Interviewer: The target is the phosphocarrier protein HPr from unclassified Lachnospiraceae: MRQFDFNITSEIGMHARPAAGVAREAERYKSKISITHDDITLNGKSIIGLVALKARFGDDLTITIDGPDEDEAEKGMRKALKENLG

The starting binder is a nanobody, numbered sequentially along its chain: EVQLQESGGGLVQAGGSLRLSCAASGRTSSIYEMGWFRQAPGKEREFVAEINWSSGRTYYADSVKGRFTISRDNAKNTVYLQMNSLKPEDTAVYYCAALAHYRGWTLYWGQGTQVTVSS

Backbone model:
Amino acid sequence: MRQFDFNITSEIGMHARPAAGVAREAERYKSKISITHDDITLNGKSIIGLVALKARFGDDLTITIDGPDEDEAEKGMRKALKENLG
Amino acid sequence: EVQLQESGGGLVQAGGSLRLSCAASGRTSSIYEMGWFRQAPGKEREFVAEINWSSGRTYYADSVKGRFTISRDNAKNTVYLQMNSLKPEDTAVYYCAALAHYRGWTLYWGQGTQVTVSS
């Protein structure tokens, strides 16, 4: 299991386009990927779920990854989060 | 351009079952995913279940897994939430959501339907 935090520095926050980018990266992996904001945990592969988090500029996300490819998934998710929300 | 109408909410005793429906209209060919959320009084809105429109792949919140089933009828542009083994903790307003892609991504919400589970 891998877990890390990410701080949103994109002014638009977790809108549909950034959420689609993050979810599409998450779908590349077999691991279960969860994203938590304000004690609400959602499936990181769900675009609807990510948008519904309503995470904004300056908010912290916690990413939890558990599965057979979790090392590769962590590297990919960190990059996707930076590209879409950084 | 997508409108959502929920139905099927009501009062039910603990252990009972209820089936929610959400009919989509408008530019329904643009729908990518549909899902259900719920909000209890004084709590944040929480994810319940979702279904990918083309593949039928589903995801569930842990709190409802094994008790709730999301399904779709593409011909009717409708998603369903079958809720079994209901608990008082399931009491909430249930909202339908649709994620659509047409010249950009847009998330649409219904007005919600009340589910009340009494002991």

Designer: Every structure and outcome here is predicted by computation, and none is measured.

Interviewer: Does the A98K+L107F mutant bind the target more tightly than our reference, the starting design?

Designer: No, predicted binding is essentially unchanged. Both mutations sit in the binder's CDR3 loop, adding a positive charge and an aromatic ring. Neither version can be placed reliably on the target, so there are no contacts to compare. The reference stays.

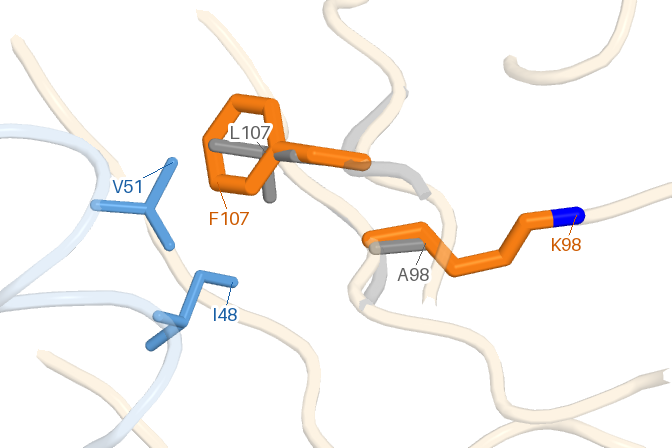
Binder mutations A98K+L107F, with old side chains in gray, new ones in orange, and target I48 and V51 in blue. Each close-up shows one of several predicted models, with close polar atoms joined by dashes; a bond that most other predictions lack is treated as absent in the text.

Interviewer: Can you tell me whether L99F+W105M improves or worsens binding?

Designer: It worsens predicted binding, so we drop it. CDR3 gains a ring at one position and loses one at another, but with no dependable pose before or after, the cause is unclear.

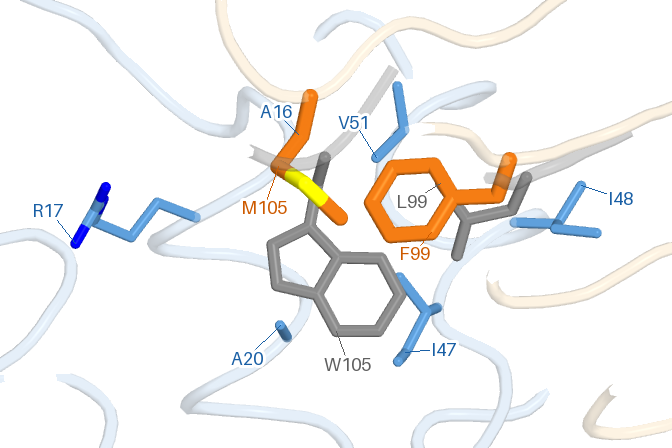
Binder mutations L99F+W105M, with target A16, R17, A20, I47, I48 and V51.

Interviewer: Would you be able to tell me whether L107V damages the interface?

Designer: No, it is predicted to benefit binding, and this mutant becomes the reference. The binder now has a defined pose, with V107 in CDR3 resting against target I48 and V51. The shorter, branched valine may fit this hydrophobic helical patch more easily than leucine.

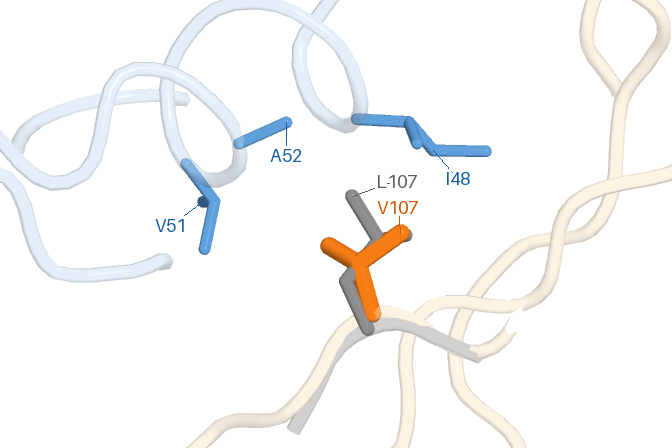
Binder mutation L107V, with target I48, V51 and A52, and the old binder overlaid on the new pose.

Interviewer: Does the E50L mutant bind more tightly than that reference?

Designer: No, predicted binding is weaker. E50 in CDR2 hydrogen-bonds to target S46 and the backbone of I47, and lies against S46 and I48. With leucine, the pose becomes uncertain. Its side chain cannot form those bonds, which probably help position the binder, so we keep E50.

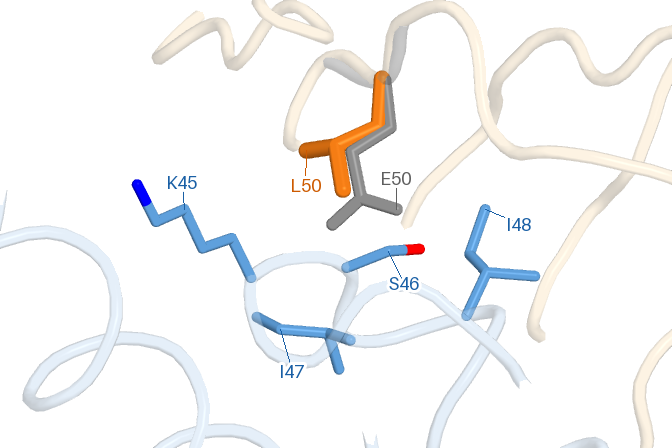
Binder mutation E50L, overlaid on the earlier pose, with target K45, S46, I47 and I48.

Interviewer: Does R57T+L99I improve or worsen binding?

Designer: Neither; it looks neutral in the prediction. In CDR2, R57 forms a salt bridge with target E27, whereas threonine finds no lasting partner. In CDR3, L99 only grazes the target, while isoleucine packs against target I47 and I48. The pose shifts, adding contacts from binder Y32 and removing some from framework F37 and F47. Gains and losses may cancel, and the reference stays.

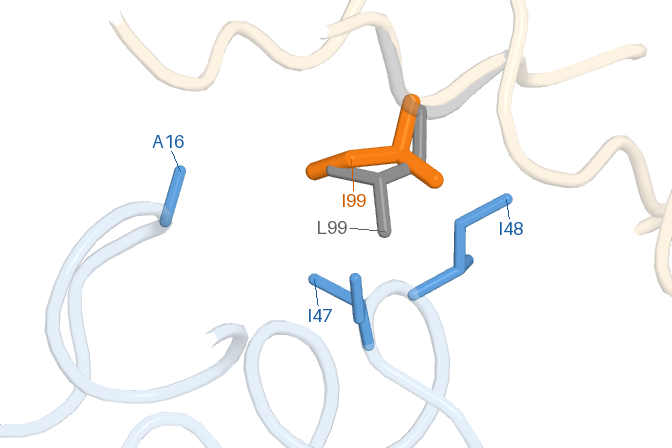
Binder mutation L99I, with target A16, I47 and I48, and the old binder overlaid on the new pose.

Interviewer: Does R57E+L99A damage the interface?

Designer: No, predicted binding benefits greatly, and both mutations enter the reference. The salt bridge to target E27 disappears again, and A99 settles against target I47, which leucine only brushed. As the pose shifts, some framework contacts go, but CDR1 engages: its Y32 meets target I47, and its E33 hydrogen-bonds to target S46. The small alanine may allow better seating, though neither mutation can be credited alone.

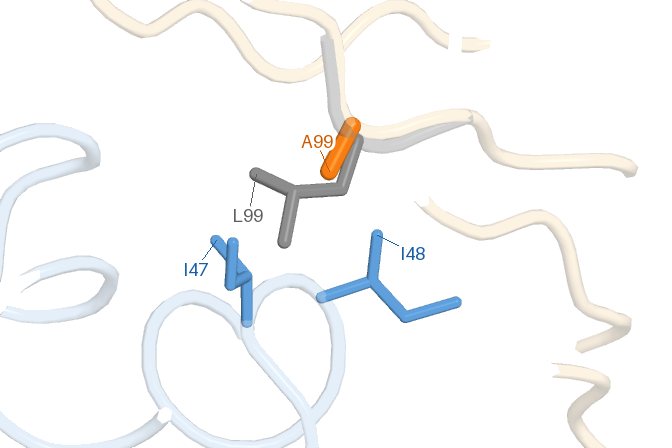
Binder mutation L99A, with target I47 and I48, and the old binder overlaid on the new pose.

Interviewer: Does the E33I mutant bind more tightly than the reference?

Designer: No, predicted binding is far weaker, so E33 stays. This glutamate hydrogen-bonds to target S46 and the backbone of I47 and I48. Backbone NH groups near the start of a helix often lack partners, and a carboxylate suits them well. Isoleucine still packs against target I48 but makes none of these bonds, which likely explains the loss.

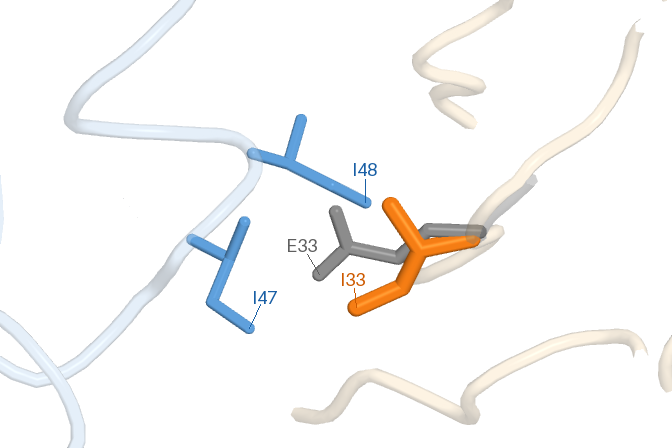
Binder mutation E33I, with target I47 and I48, and the old binder overlaid on the new pose.

Interviewer: Can you tell me whether A98I improves or worsens binding?

Designer: It improves predicted binding and joins the reference. This CDR3 residue only skims target I48 either way, so its own contacts don't explain the gain. Elsewhere, binder Y32 gains a hydrogen bond to the backbone of target K45, and binder A99 and W109 close in on target I48. Isoleucine may help indirectly by shaping the loop.

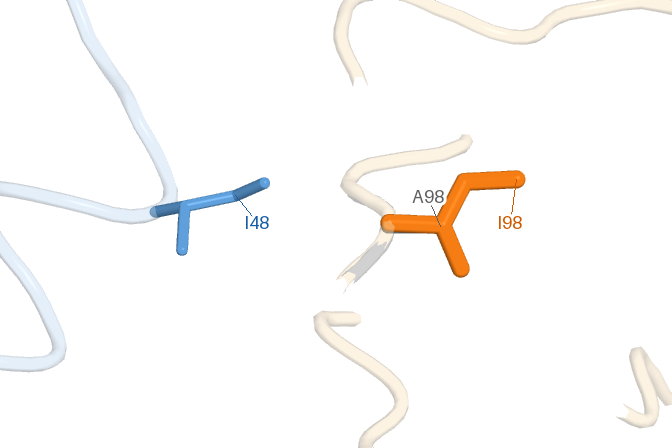
Binder mutation A98I, with target I48.

Interviewer: Would E33L damage the interface?

Designer: Yes, binding is expected to suffer badly, and we keep the reference. Glutamate's hydrogen bonds to target S46, I47 and I48 give way to glancing contact with the two isoleucines. Binder Y32 and N52 also lose bonds to target K45 and E27, respectively. As with isoleucine, a hydrophobic side chain seems unable to replace the polar anchor.

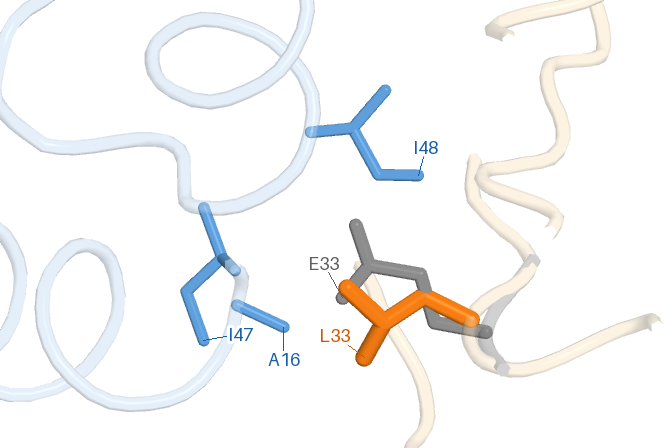
Binder mutation E33L, with target A16, I47 and I48, and the old binder overlaid on the new pose.

Interviewer: Does the E57R+G104T+T106D mutant bind more tightly?

Designer: Yes, it is predicted to, and it becomes the reference. E57 has no stable partner, while arginine restores the salt bridge to target E27, although binder Y32 and N52 lose their hydrogen bonds to that residue. In CDR3, T104 just reaches target R17, and D106 grazes target A16 as threonine did. The salt bridge is a plausible contributor, but the three mutations aren't separated.

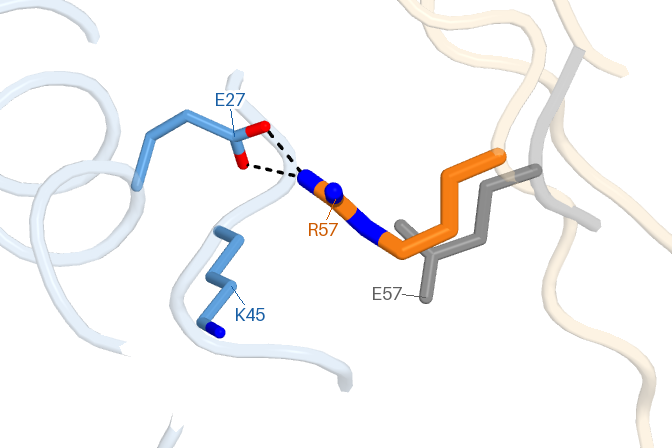
Binder mutation E57R, with target E27 and K45.

Interviewer: Does E33Y improve or worsen binding?

Designer: It worsens predicted binding sharply and is discarded. Tyrosine lies against target I47 and I48 and hydrogen-bonds to R24, with the binder in a different pose. The bulky ring apparently cannot reproduce glutamate's hold on target S46 and the adjoining backbone, and its new bond doesn't seem to compensate.

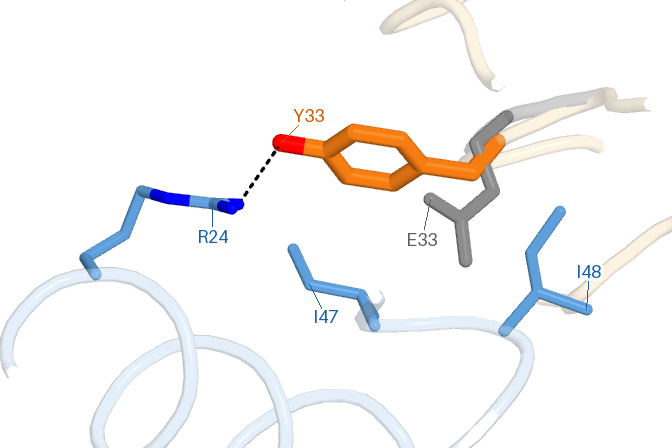
Binder mutation E33Y, with target R24, I47 and I48, and the old binder overlaid on the new pose.

Interviewer: Can you say whether T104Q damages the interface?

Designer: It doesn't appear to; predicted binding holds. T104 makes only marginal contact with target R17, and the longer glutamine has no consistent contact, so little seems to depend on this exchange of polar side chains. The reference keeps threonine.

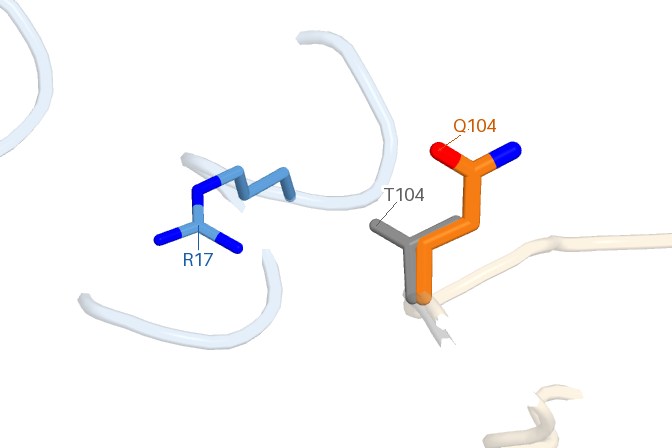
Binder mutation T104Q, with target R17.

Interviewer: Does the Y32K+D106M+V107I mutant bind more tightly than the reference?

Designer: No, computed binding is far weaker, so none of these is kept. Binder Y32 hydrogen-bonds to the backbone of target A23 and K45 and rests on R24 and I47, while lysine holds on to nothing. Binder E33 and E50 also lose bonds to target S46 and N43, respectively. M106 stays at the fringe, and I107 adds target A16 to valine's contacts. Losing the tyrosine is my suspect, though it isn't isolated here.

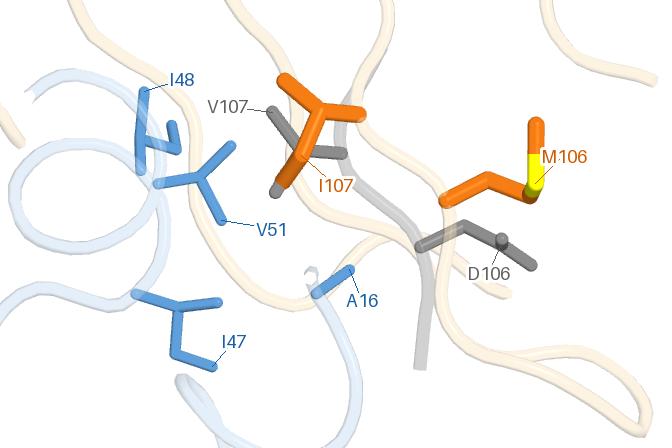
Binder mutations D106M+V107I, with target A16, I47, I48 and V51.

Interviewer: Is binding better or worse with E33L+Y59M+A97I?

Designer: Much worse in the prediction, and the reference stands. Beforehand, binder E33 anchors at target S46 to I48, Y59 in CDR2 leans on target N43, and A97 in CDR3 sits against target I48. The mutant has no reliable pose. E33L was very harmful alone and could account for this, leaving the effects of the other two unknown.

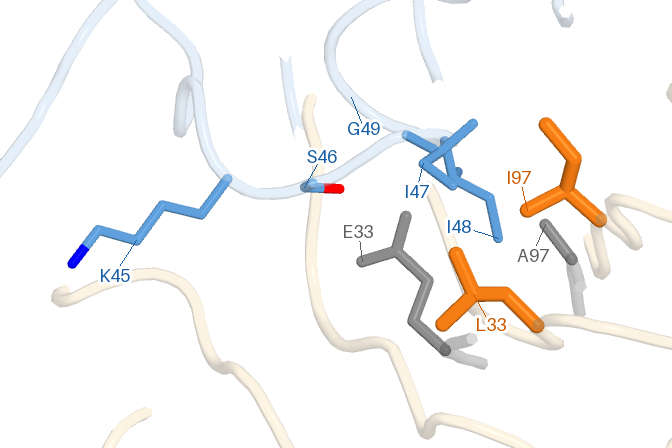
Binder mutations E33L+A97I, with target K45, S46, I47, I48 and G49.

Interviewer: Does Y32L damage the interface?

Designer: Yes, binding is predicted to suffer, so we retain Y32. Leucine keeps the contact with target I47 but loses the packing against R24 and the backbone bonds to A23 and K45. Binder W105 also trades target R24 for R17. A hydrophobic side chain seems to do only part of tyrosine's job.

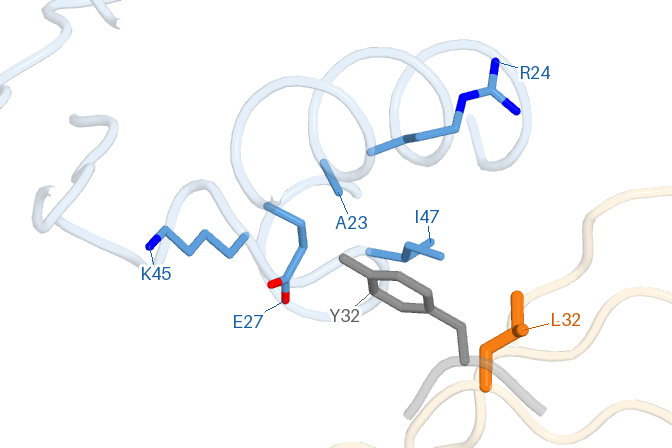
Binder mutation Y32L, with target A23, R24, E27, K45 and I47.

Interviewer: Does the Y32F mutant bind more tightly than the reference?

Designer: No, modelled binding is weaker, and tyrosine stays. Phenylalanine lacks only the hydroxyl. Its ring still lies against target R24 and I47, but the hydrogen bonds to the backbone of A23 and K45 are gone. That suggests the hydroxyl matters even when the packing is preserved.

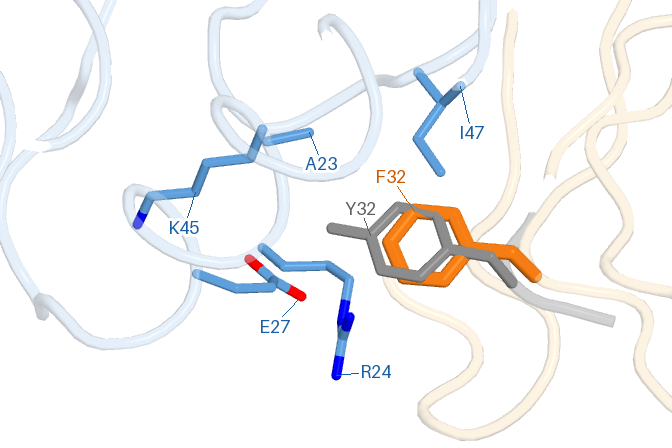
Binder mutation Y32F, with target A23, R24, E27, K45 and I47.

Interviewer: Can you tell me whether G35F+E50Q+R57Y improves or worsens binding?

Designer: It greatly worsens predicted binding and is set aside. In the reference, G35 in CDR1 brushes target I48, binder E50 hydrogen-bonds to target N43 and S46, and binder R57 pairs with target E27. The mutant cannot be placed with confidence. A ring replacing glycine could crowd the interface, and the other mutations remove charges from polar contacts, but I can't divide the blame.

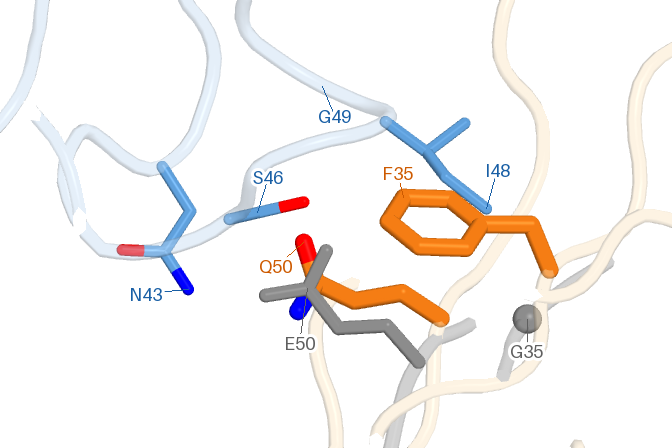
Binder mutations G35F+E50Q, with target N43, S46, I48 and G49.

Interviewer: Would Y32F+Y59V+V107T damage the interface?

Designer: Yes, predicted binding suffers severely, so the reference is unchanged. F32 lacks tyrosine's backbone bonds, V59 gives up the packing against target N43, and the more polar T107 lies on target V51 and A52 instead of I48 and V51. The pose shifts, and binder E33 loses its bonds to target S46 and I47. Together, these mutations may unseat that anchor without replacing it.

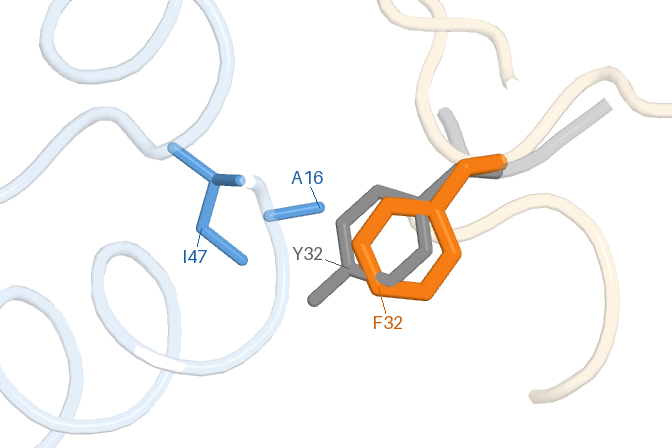
Binder mutation Y32F, with target A16 and I47, and the old binder overlaid on the new pose.

Interviewer: Does the Y32L+S55R+Y59T mutant bind more tightly?

Designer: No, it is predicted to bind far more weakly and isn't kept. L32 loses the backbone bonds and scarcely reaches target I47, while T59 only skims target N43. In CDR2, S55 lies just within reach of target E27, yet arginine there forms no lasting contact despite the opposite charge. Binder E50 also loses its bond to target N43. The drop exceeds that for Y32L alone, suggesting that one or both other mutations add harm.

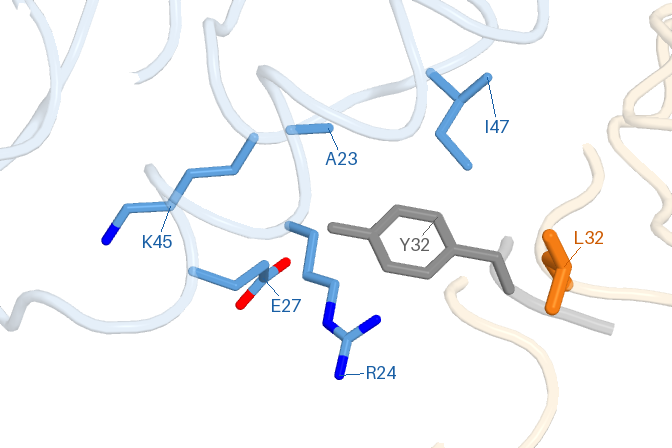
Binder mutation Y32L, with target A23, R24, E27, K45 and I47.

Interviewer: Which design comes out best overall?

Designer: The one carrying A98I+L99A+G104T+T106D+L107V, with position 57 back at its original arginine. Its predicted binding is far better than the starting design's, and its interface is confidently modelled.

Its sequence is: EVQLQESGGGLVQAGGSLRLSCAASGRTSSIYEMGWFRQAPGKEREFVAEINWSSGRTYYADSVKGRFTISRDNAKNTVYLQMNSLKPEDTAVYYCAIAAHYRTWDVYWGQGTQVTVSS

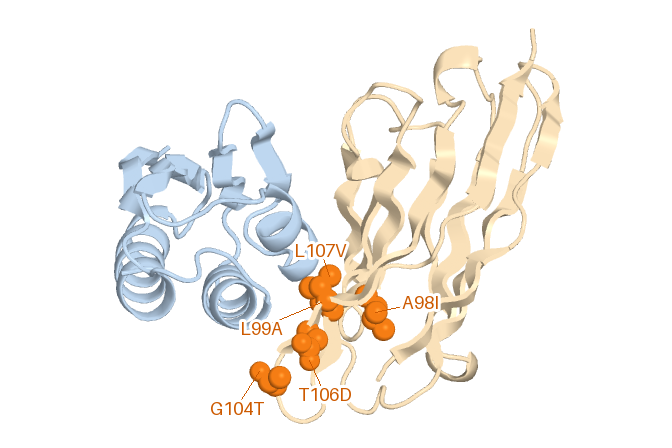
The whole final complex, with the target in pale blue, the binder in pale orange, and side chains that differ from the start as orange spheres.

Interviewer: What does this target want from a binder?

Designer: The predictions favor precise hydrogen bonding around a hydrophobic patch. The clearest preference is glutamate at binder position 33, bonding to target S46 and the backbone of I47 and I48. Position 32 favors tyrosine, with its ring against target R24 and I47 and its hydroxyl available to the target backbone. Binder E50 adds bonds to target N43 and S46, and binder Y59 rests on that same asparagine. Binder R57 pairs with target E27, though good predictions also occur without that bridge.

Around target I47, I48 and V51, the favored CDR3 side chains are compact and nonpolar: A97, A99 and V107, with I98 apparently helping indirectly. Aromatic residues complete the surface. Binder W105 covers target A20, R24 and I47, framework F37 and W109 meet target I48, and framework F47 meets target L42.

The predictions argue against isoleucine, leucine or tyrosine at binder position 33, leucine at 50, and losing the hydroxyl at 32. They favor adding hydrophobic contact only where those hydrogen bonds stay intact.